Editing a nanobody against acyl carrier protein

The target is acyl carrier protein from Gammaproteobacteria.

Target sequence: MIKANDLWSLMAQADIDVEASEANTEKTFSELGLDSLDVFNFFVEVDTEYGVVVADDEFEALNTLEKVAQRINQSSAA

Starting nanobody, numbered sequentially: EVQLVESGGGLVQAGGSLRLSCVASGITISDRALAWYRQPPGNERDWVATIGRRRTNYADSVKGRFTVSRDNAKNTLYLQMNSLEPEDTATYYCWDHRNRIWGQGTLVTVSS

Structure prediction before any mutation:
Amino acid sequence: MIKANDLWSLMAQADIDVEASEANTEKTFSELGLDSLDVFNFFVEVDTEYGVVVADDEFEALNTLEKVAQRINQSSAA
Amino acid sequence: EVQLVESGGGLVQAGGSLRLSCVASGITISDRALAWYRQPPGNERDWVATIGRRRTNYADSVKGRFTVSRDNAKNTLYLQMNSLEPEDTATYYCWDHRNRIWGQGTLVTVSS
Repeated sequence: MIKANDLWSLMAQADIDVEASEANTEKTFSELGLDSLDVFNFFVEVDTEYGVVVADDEFEALNTLEKVAQRINQSSAA
Repeated sequence: EVQLVESGGGLVQAGGSLRLSCVASGITISDRALAWYRQPPGNERDWVATIGRRRTNYADSVKGRFTVSRDNAKNTLYLQMNSLEPEDTATYYCWDHRNRIWGQGTLVTVSS
């Protein structure tokens, strides 16, 4: 089971320049300043690390680190 | 072969300082994001910090007390830990997301 804070390393791997904080795990990627390429690259890293594929039409629904962590945890449940 | 080897752990009094090292081989640390994690006794591994090309990020619980740096000439990642608290007691690991490689870990025990 992963926490939203585990995903800051994936932000770094995708070369995304956002300060980590508890409050920032609840902000939308748009609020954090990510553009569409940043979001795409982040989800590439999510797929690479956790095997969770997120389609473009899901980006609005999975638009915070908290929501992405929940999605990853749901995918690892049997 | 890719290896990460942590060292520098030990017993330290609360309020003290300790510097951990992670020596890498088979990769060049300057061209990737690397992370420190810790595993408190009987608990899951928790993220501590990540050094990337543009920014170093820290978990809220360690901000202002821990500093990550790297020495590219020695291919070594460092974790400087200051103002240590008993809650910092854990085995500390370095992590490379690209190769999915953990080090063997180094134990840090902070006594009151």

All structures and binding outcomes here are computed, and none has been checked by experiment.

What does H97L/R98N, in the nanobody's CDR3, do to the starting design?

Prediction: Computed binding goes up. H97 lay against the target's helical residues S9 and L10, while L97 meets S9 and Q13. N98 hydrogen-bonds to target Q13, giving up the salt bridge R98 made with E45, and nanobody Y37 gains a hydrogen bond to target D6. Leucine may suit this uncharged patch better than histidine, though the edits are not tested separately. This mutant becomes the current lead.

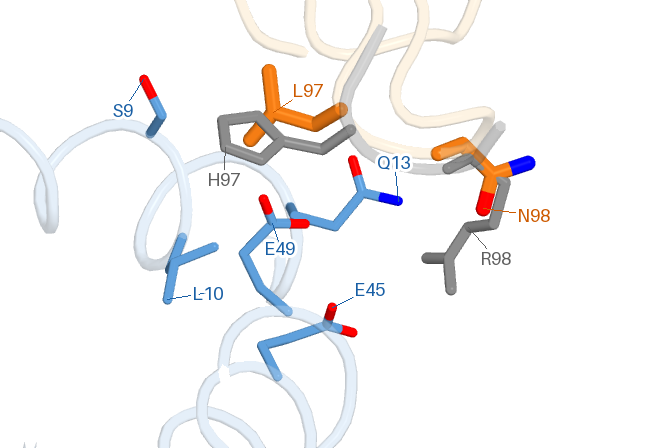
H97L/R98N near target S9, L10, Q13, E45 and E49, with old side chains gray, new ones orange and target residues blue. These views use one predicted model apiece and draw its polar contacts as dashes; the text counts only contacts that most of the models share.

How does the current lead respond to R55N/L97S/N98D, spanning CDR2 and CDR3?

Prediction: Computed binding drops sharply, and no reliable pose emerges. R55 had formed a salt bridge with target D17, L97 had covered S9 and Q13, and N98 had hydrogen-bonded to Q13. Removing a positive charge and adding a negative one probably suits this acidic target poorly. The lead stays.

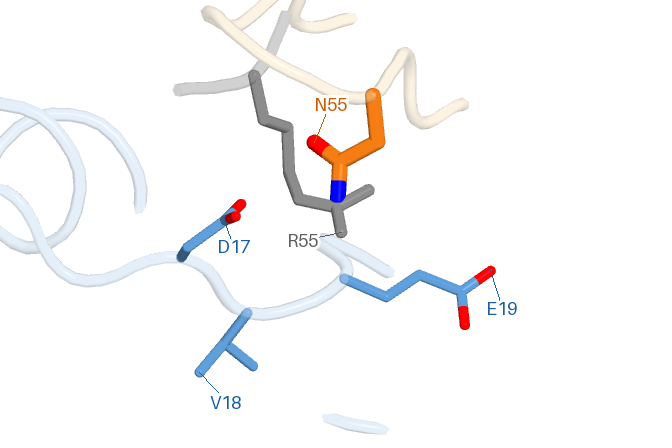
R55N beside target D17, V18 and E19.

What follows from A33V/Y58W/N98L, with an edit in each CDR?

Prediction: The combination is predicted to boost binding. A33 touched only target A12, whereas V33 reaches S9, A12 and Q13, plausibly filling space against the helix. L98 merely grazes Q13, losing the hydrogen bond, and position 58 stays at the fringe of A20. Nanobody R54 loses some contact with target D15. All three edits enter the current lead.

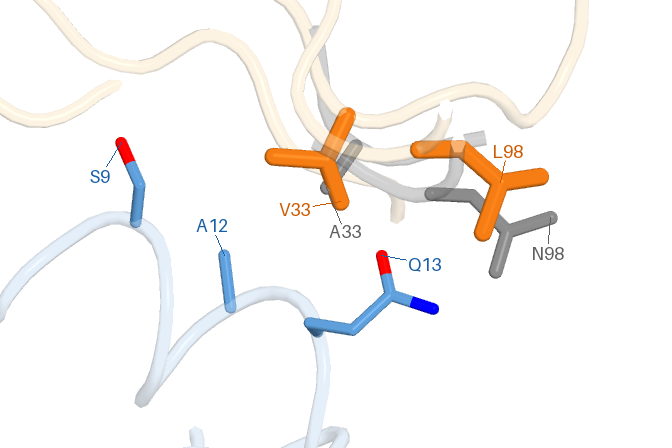
A33V and N98L with target S9, A12 and Q13.

How does T50Y/R100K, in CDR2 and CDR3, fare?

Prediction: It is predicted to impair binding severely. Y50 spreads over target W8, S9 and A12 but lacks the hydrogen bond T50 made to S9. K100 still touches target E49, yet loses arginine's salt bridge there and shifts its backbone hydrogen bond from T48 to E49. The lost polar contacts may outweigh the wider coverage and a new bridge from nanobody K63 to target E19. Neither edit is kept.

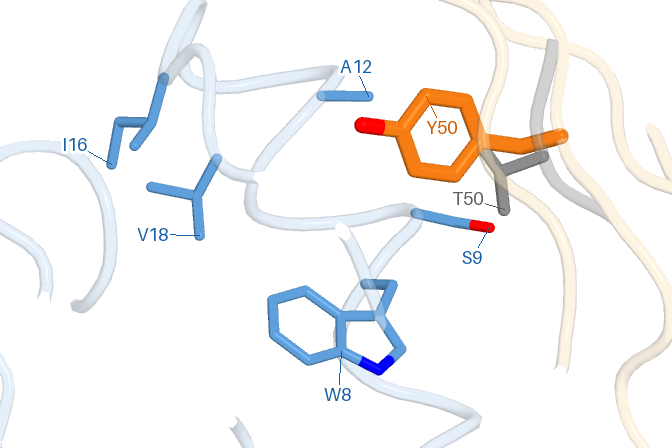
T50Y among target W8, S9, A12, I16 and V18.

What is the effect of R54Y/L97G, in CDR2 and CDR3?

Prediction: Computed binding goes down. Y54 touches target D15 and D17 and hydrogen-bonds to D15, but cannot reproduce R54's salt bridge. With no side chain, G97 barely reaches Q13, where leucine covered both L10 and Q13. Nanobody V33 also loses target S9, and new hydrogen bonds from the framework apparently fail to compensate. The lead is unchanged.

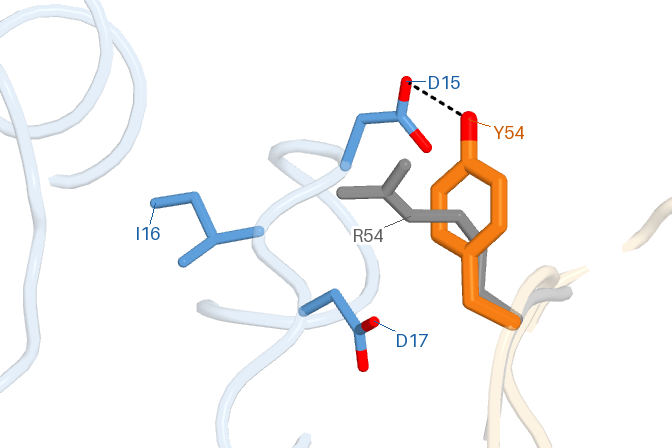
R54Y next to target D15, I16 and D17.

And R54K/L97A, at the same positions?

Prediction: This pair is predicted to diminish binding. K54 keeps the positive charge and rests on target D17, but loses both the salt bridge and the backbone hydrogen bond to D15. A97 touches Q13 but no longer L10. Arginine's broad bonding tip and leucine's reach may both matter, so far as a paired change can tell. The lead is retained.

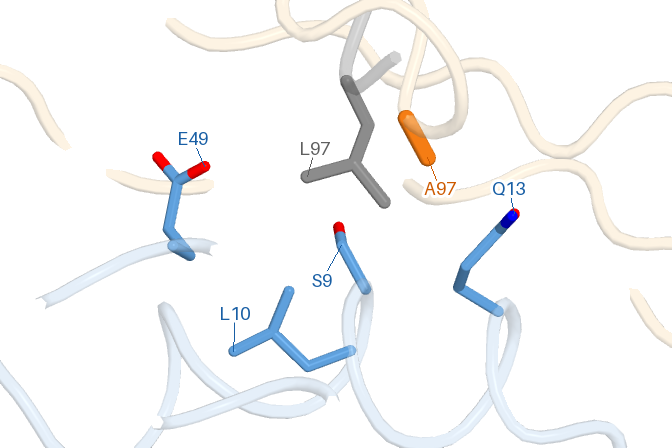
L97A with target S9, L10, Q13 and E49.

What does L97N do by itself?

Prediction: Computed binding falls steeply. Asparagine hydrogen-bonds to target Q13 but gives up leucine's close fit against L10 and Q13. The two side chains are similar in size, which suggests that nonpolar contact is worth more here than a hydrogen bond. L97 stays.

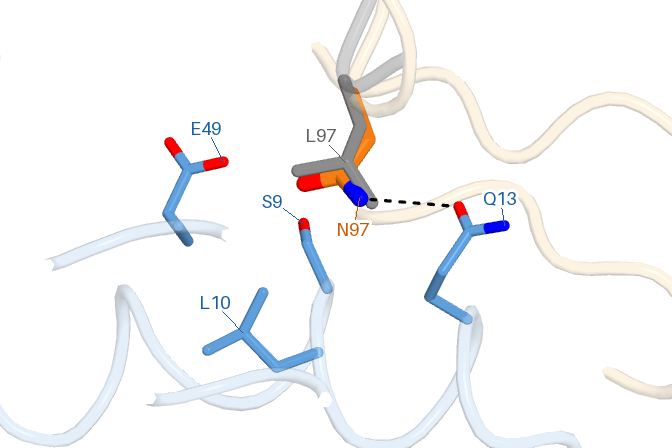
L97N facing target S9, L10, Q13 and E49.

What happens with W58Y, which restores the starting residue in CDR2?

Prediction: The reversal is predicted to improve binding. Either ring only brushes target A20, so direct contacts do not explain the gain. The effect may be indirect, since nanobody K63 gains a salt bridge with target E19 and nanobody D60 sheds a close like-charge approach to target E22. This becomes the current lead, retaining V33, L97 and L98.

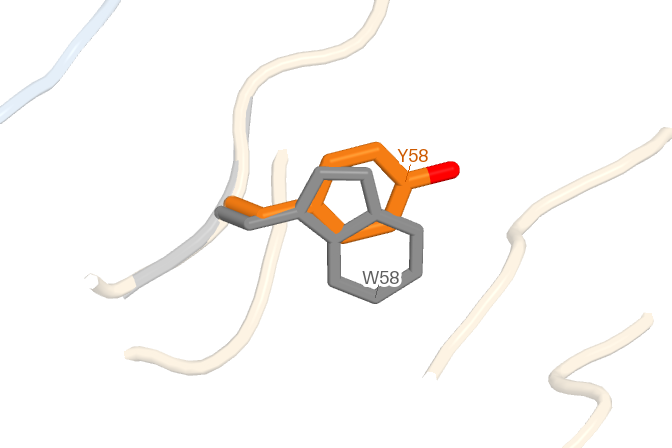
W58Y, with no target residue near enough to be drawn.

How does R55K, in CDR2, compare with the current lead?

Prediction: It is predicted to impair binding. Lysine still lies along target V18 and E19, but its salt bridge goes to E19 instead of D17. Since the charge is unchanged, arginine's shape and its pairing with D17 appear to count. R55 is kept.

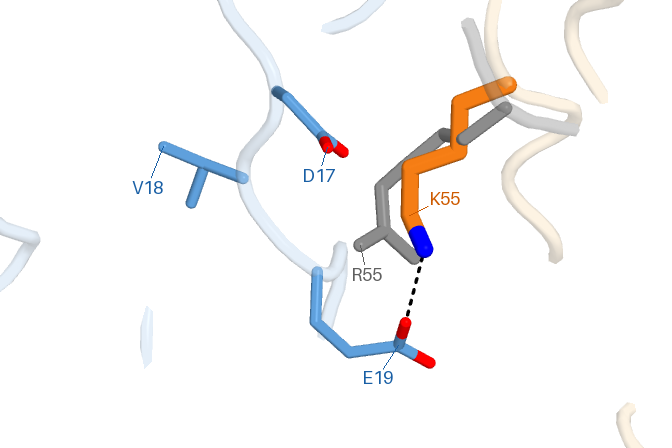
R55K alongside target D17, V18 and E19.

What comes of L97K?

Prediction: Computed binding goes far down, leaving no dependable pose. Leucine sat against target L10 and Q13, and a charged amine is probably hard to accommodate there, even on an acidic protein. The lead stands.

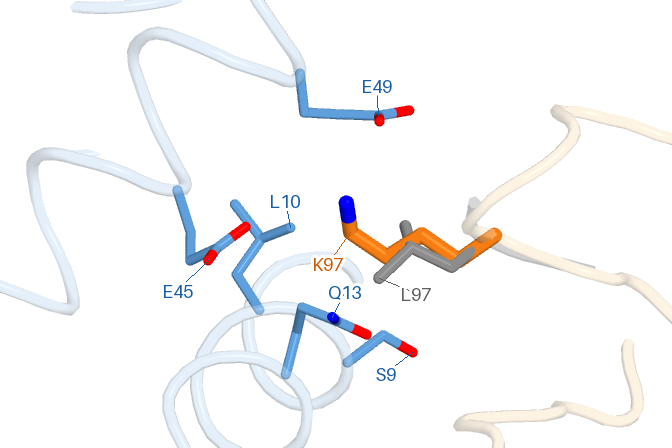
L97K overlaid on the earlier design's pose, with target S9, L10, Q13, E45 and E49.

What does V33M/R55I, in CDR1 and CDR2, bring?

Prediction: The mutant is predicted to diminish binding greatly, and cannot be placed with confidence. Methionine may be too long for the spot V33 fills against target S9, A12 and Q13, while isoleucine cannot form R55's salt bridge to D17. Either could be responsible, and both are dropped.

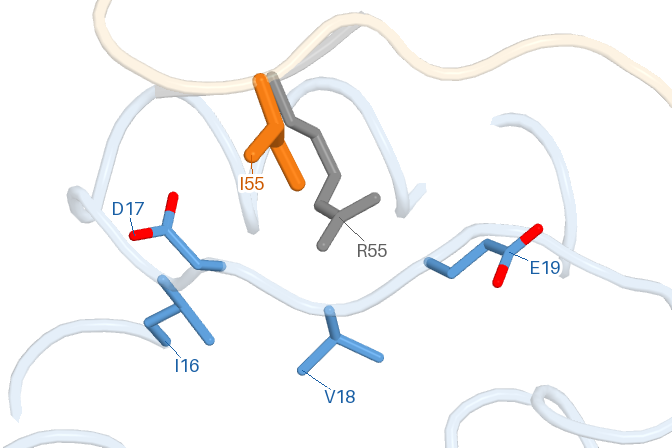
R55I near target I16, D17, V18 and E19.

How does the CDR2 pair G52F/R55F turn out?

Prediction: Computed binding is much lower, with no trustworthy pose. G52 sat just within reach of target A12, where a phenyl ring may not fit. F55, for its part, has no charge to offer target D17. The lead carries on unchanged.

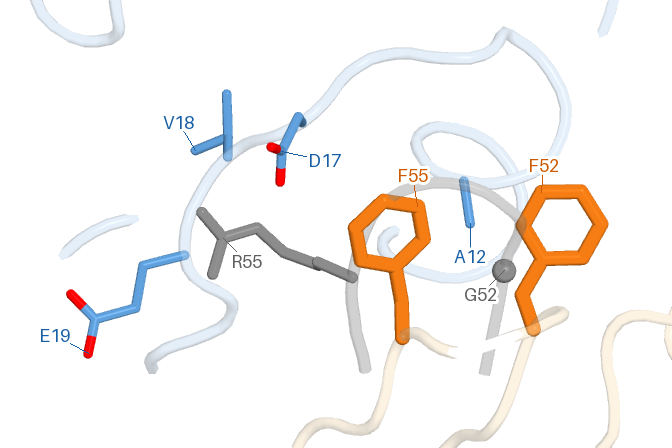
G52F and R55F with target A12, D17, V18 and E19.

What about G52P alone?

Prediction: It is predicted to impair binding heavily, and the pose becomes uncertain. Glycine's faint contact with target A12 hardly explains this. CDR2 may need a backbone shape or a tight clearance that glycine allows and proline does not. G52 remains.

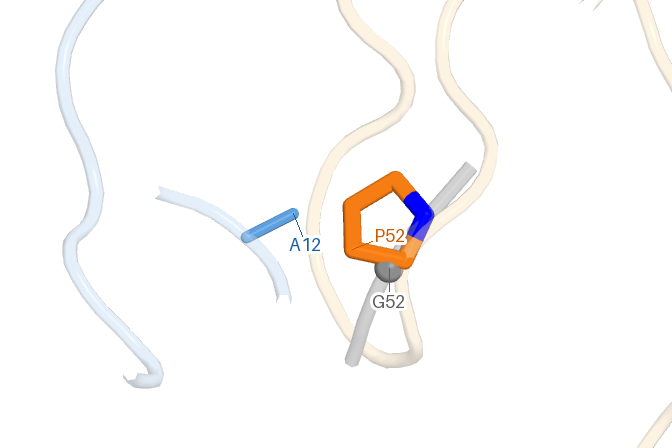
G52P beside target A12.

What results from R54Q/N57D/L97I, in CDR2 and CDR3?

Prediction: Computed binding declines sharply. Q54 only skims target D15 and D17, losing the hydrogen bond to D15's backbone. D57 keeps N57's backbone bond to A20 but loses the one to V18, probably because aspartate lacks the amide's donor group. I97 shifts from target L10 and Q13 to S9 and L10. Nanobody R53 and R55 gain hydrogen bonds to the target backbone, evidently too little to compensate. None of the edits is adopted.

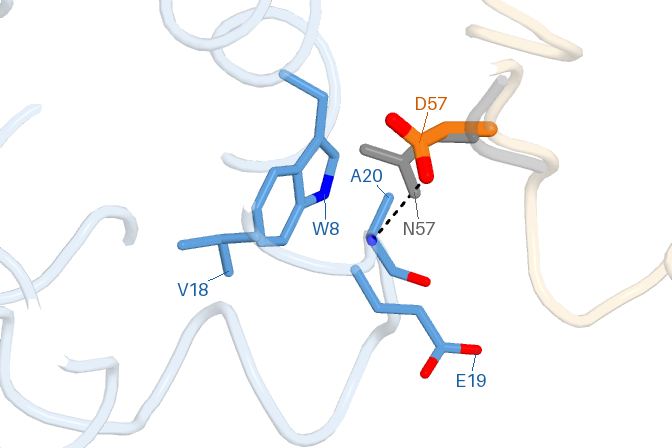
N57D with target W8, V18, E19 and A20.

Where does V33P/N57L/R100Q, touching every CDR, leave binding?

Prediction: Computed binding goes down a long way, and no convincing pose is found. Leucine cannot make N57's side-chain hydrogen bonds to the backbone of target V18 and A20, and glutamine cannot replace R100's salt bridge to E49. Proline may also distort the backbone where V33 meets the target helix. The lead holds.

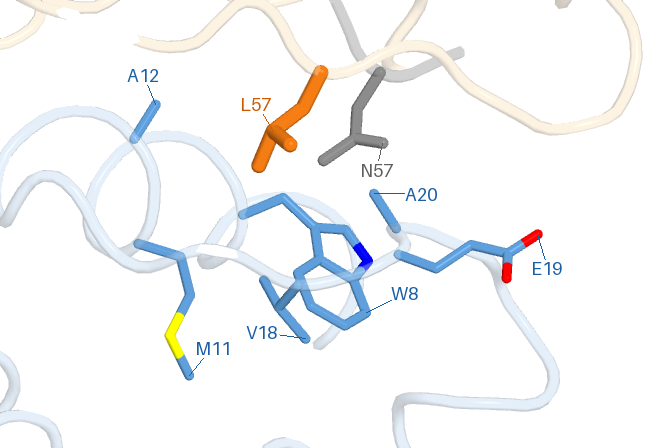
N57L amid target W8, M11, A12, V18, E19 and A20.

How does Y58W/W95R/R100Y, in CDR2 and CDR3, perform?

Prediction: It is predicted to diminish binding drastically, with no settled pose. Tyrosine removes the charge that paired R100 with target E49. W95 scarcely touched E49, so its replacement may matter more for the nanobody's own structure. W58 has already compared unfavorably with tyrosine. All three are set aside.

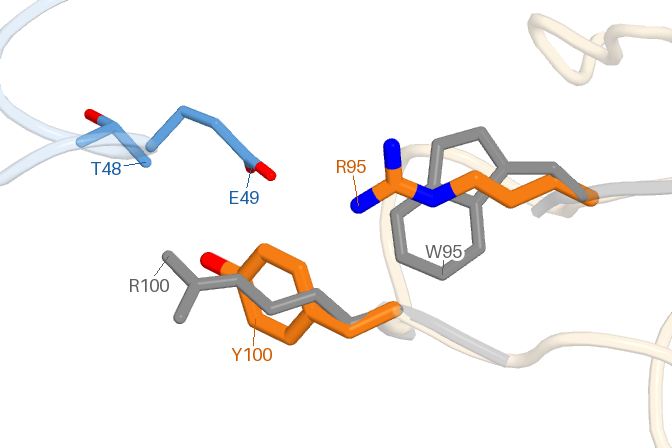
W95R and R100Y superimposed on the earlier design's pose, with target T48 and E49.

What is the outcome of R54Y/R55K/L98A, in CDR2 and CDR3?

Prediction: Computed binding goes down. Y54 touches target D15 but loses R54's backbone hydrogen bond there and its contact with D17. K55 again bridges to E19 instead of D17, and A98 loses leucine's slight touch on Q13. R55K was unfavorable alone and may account for some of this. The lead is kept.

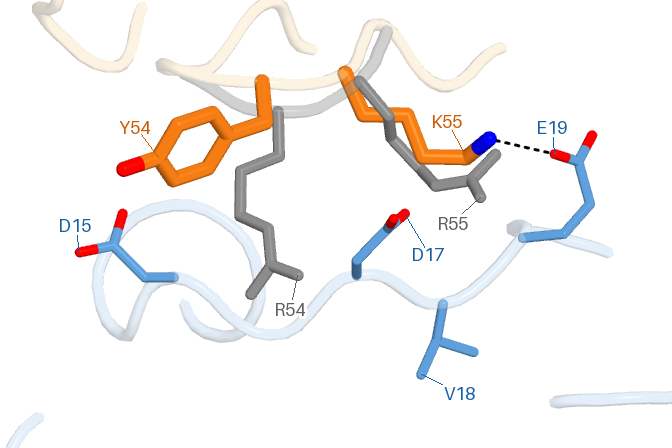
R54Y and R55K with target D15, D17, V18 and E19.

What does the CDR3 pair L97K/R100M do?

Prediction: It is predicted to impair binding severely, and yields no credible pose. Methionine lacks the charge and hydrogen-bond donors that R100 presented to target T48 and E49. However, L97K alone had a similar effect, so the cost of R100M cannot be judged. Neither is carried forward.

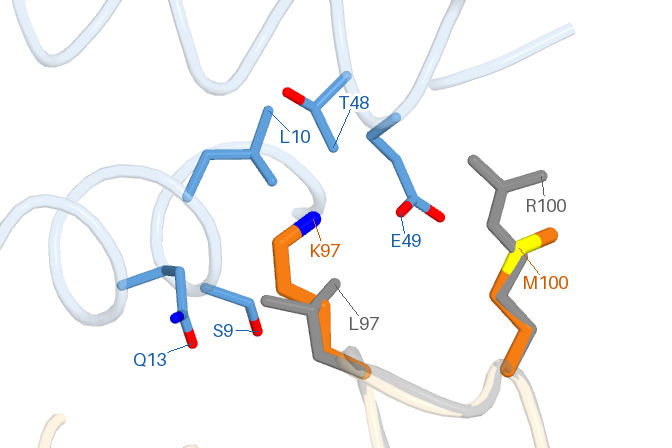
L97K/R100M laid over the earlier design's pose, with target S9, L10, Q13, T48 and E49.

How does G52N/R53G/L97P, in CDR2 and CDR3, fare?

Prediction: Computed binding plunges, and the pose is unresolved. R53G removes a salt bridge to target D15, while L97P replaces the side chain lying on L10 and Q13. Moving a glycine within CDR2 and adding proline to CDR3 could also reshape both loops. The lead is unchanged.

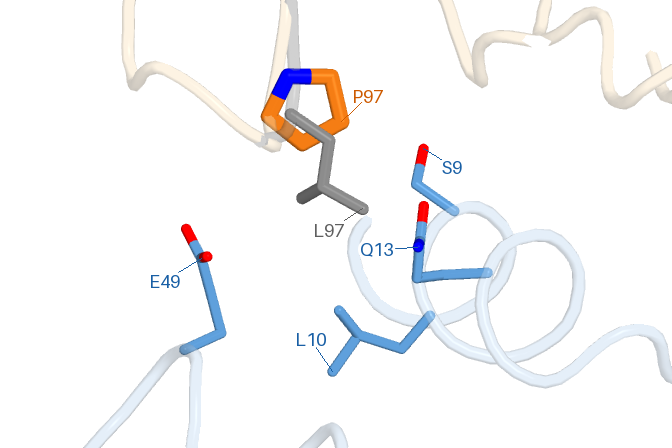
L97P placed on the earlier design's pose, near target S9, L10, Q13 and E49.

The best design overall is the lead obtained with W58Y, which differs from the start by A33V/H97L/R98L. Its predicted binding is far better than the starting design's, and its interface is modelled with confidence.

Final sequence: EVQLVESGGGLVQAGGSLRLSCVASGITISDRVLAWYRQPPGNERDWVATIGRRRTNYADSVKGRFTVSRDNAKNTLYLQMNSLEPEDTATYYCWDLLNRIWGQGTLVTVSS

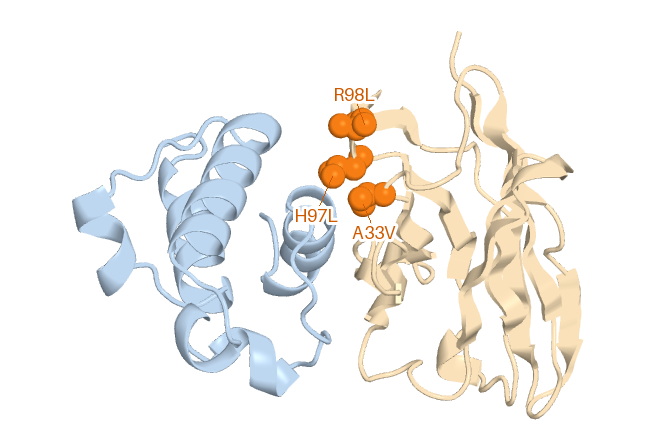
The final complex, with the target pale blue, the nanobody pale orange and side chains that differ from the start as orange spheres.

What does this target want from a binder? Against the helix bearing S9, L10, A12 and Q13, the predictions favor moderately sized nonpolar side chains, valine at nanobody position 33 and leucine at 97, with T50 hydrogen-bonding to target S9. Leucine at 98 makes little contact. Around the target's acidic residues they favor arginine: nanobody R53 and R54 at D15, R55 at D17, and R100 at E49. Nanobody N57 supplies an amide for the backbone of target V18 and A20.

The nanobody's framework also carries the modelled interface. Its W47 rests on target N5, W8 and A20, while its Y37, D46, D60 and K63 meet target D6, K3, E22 and E19, respectively. None of these was edited.

Single edits argue against asparagine or lysine at nanobody position 97, lysine at 55, proline in place of G52, and tryptophan in place of Y58. On the weaker evidence of combined edits, the predictions also disfavor shrinking L97, putting a bulky ring at 50, and replacing R53, R54, N57 or R100.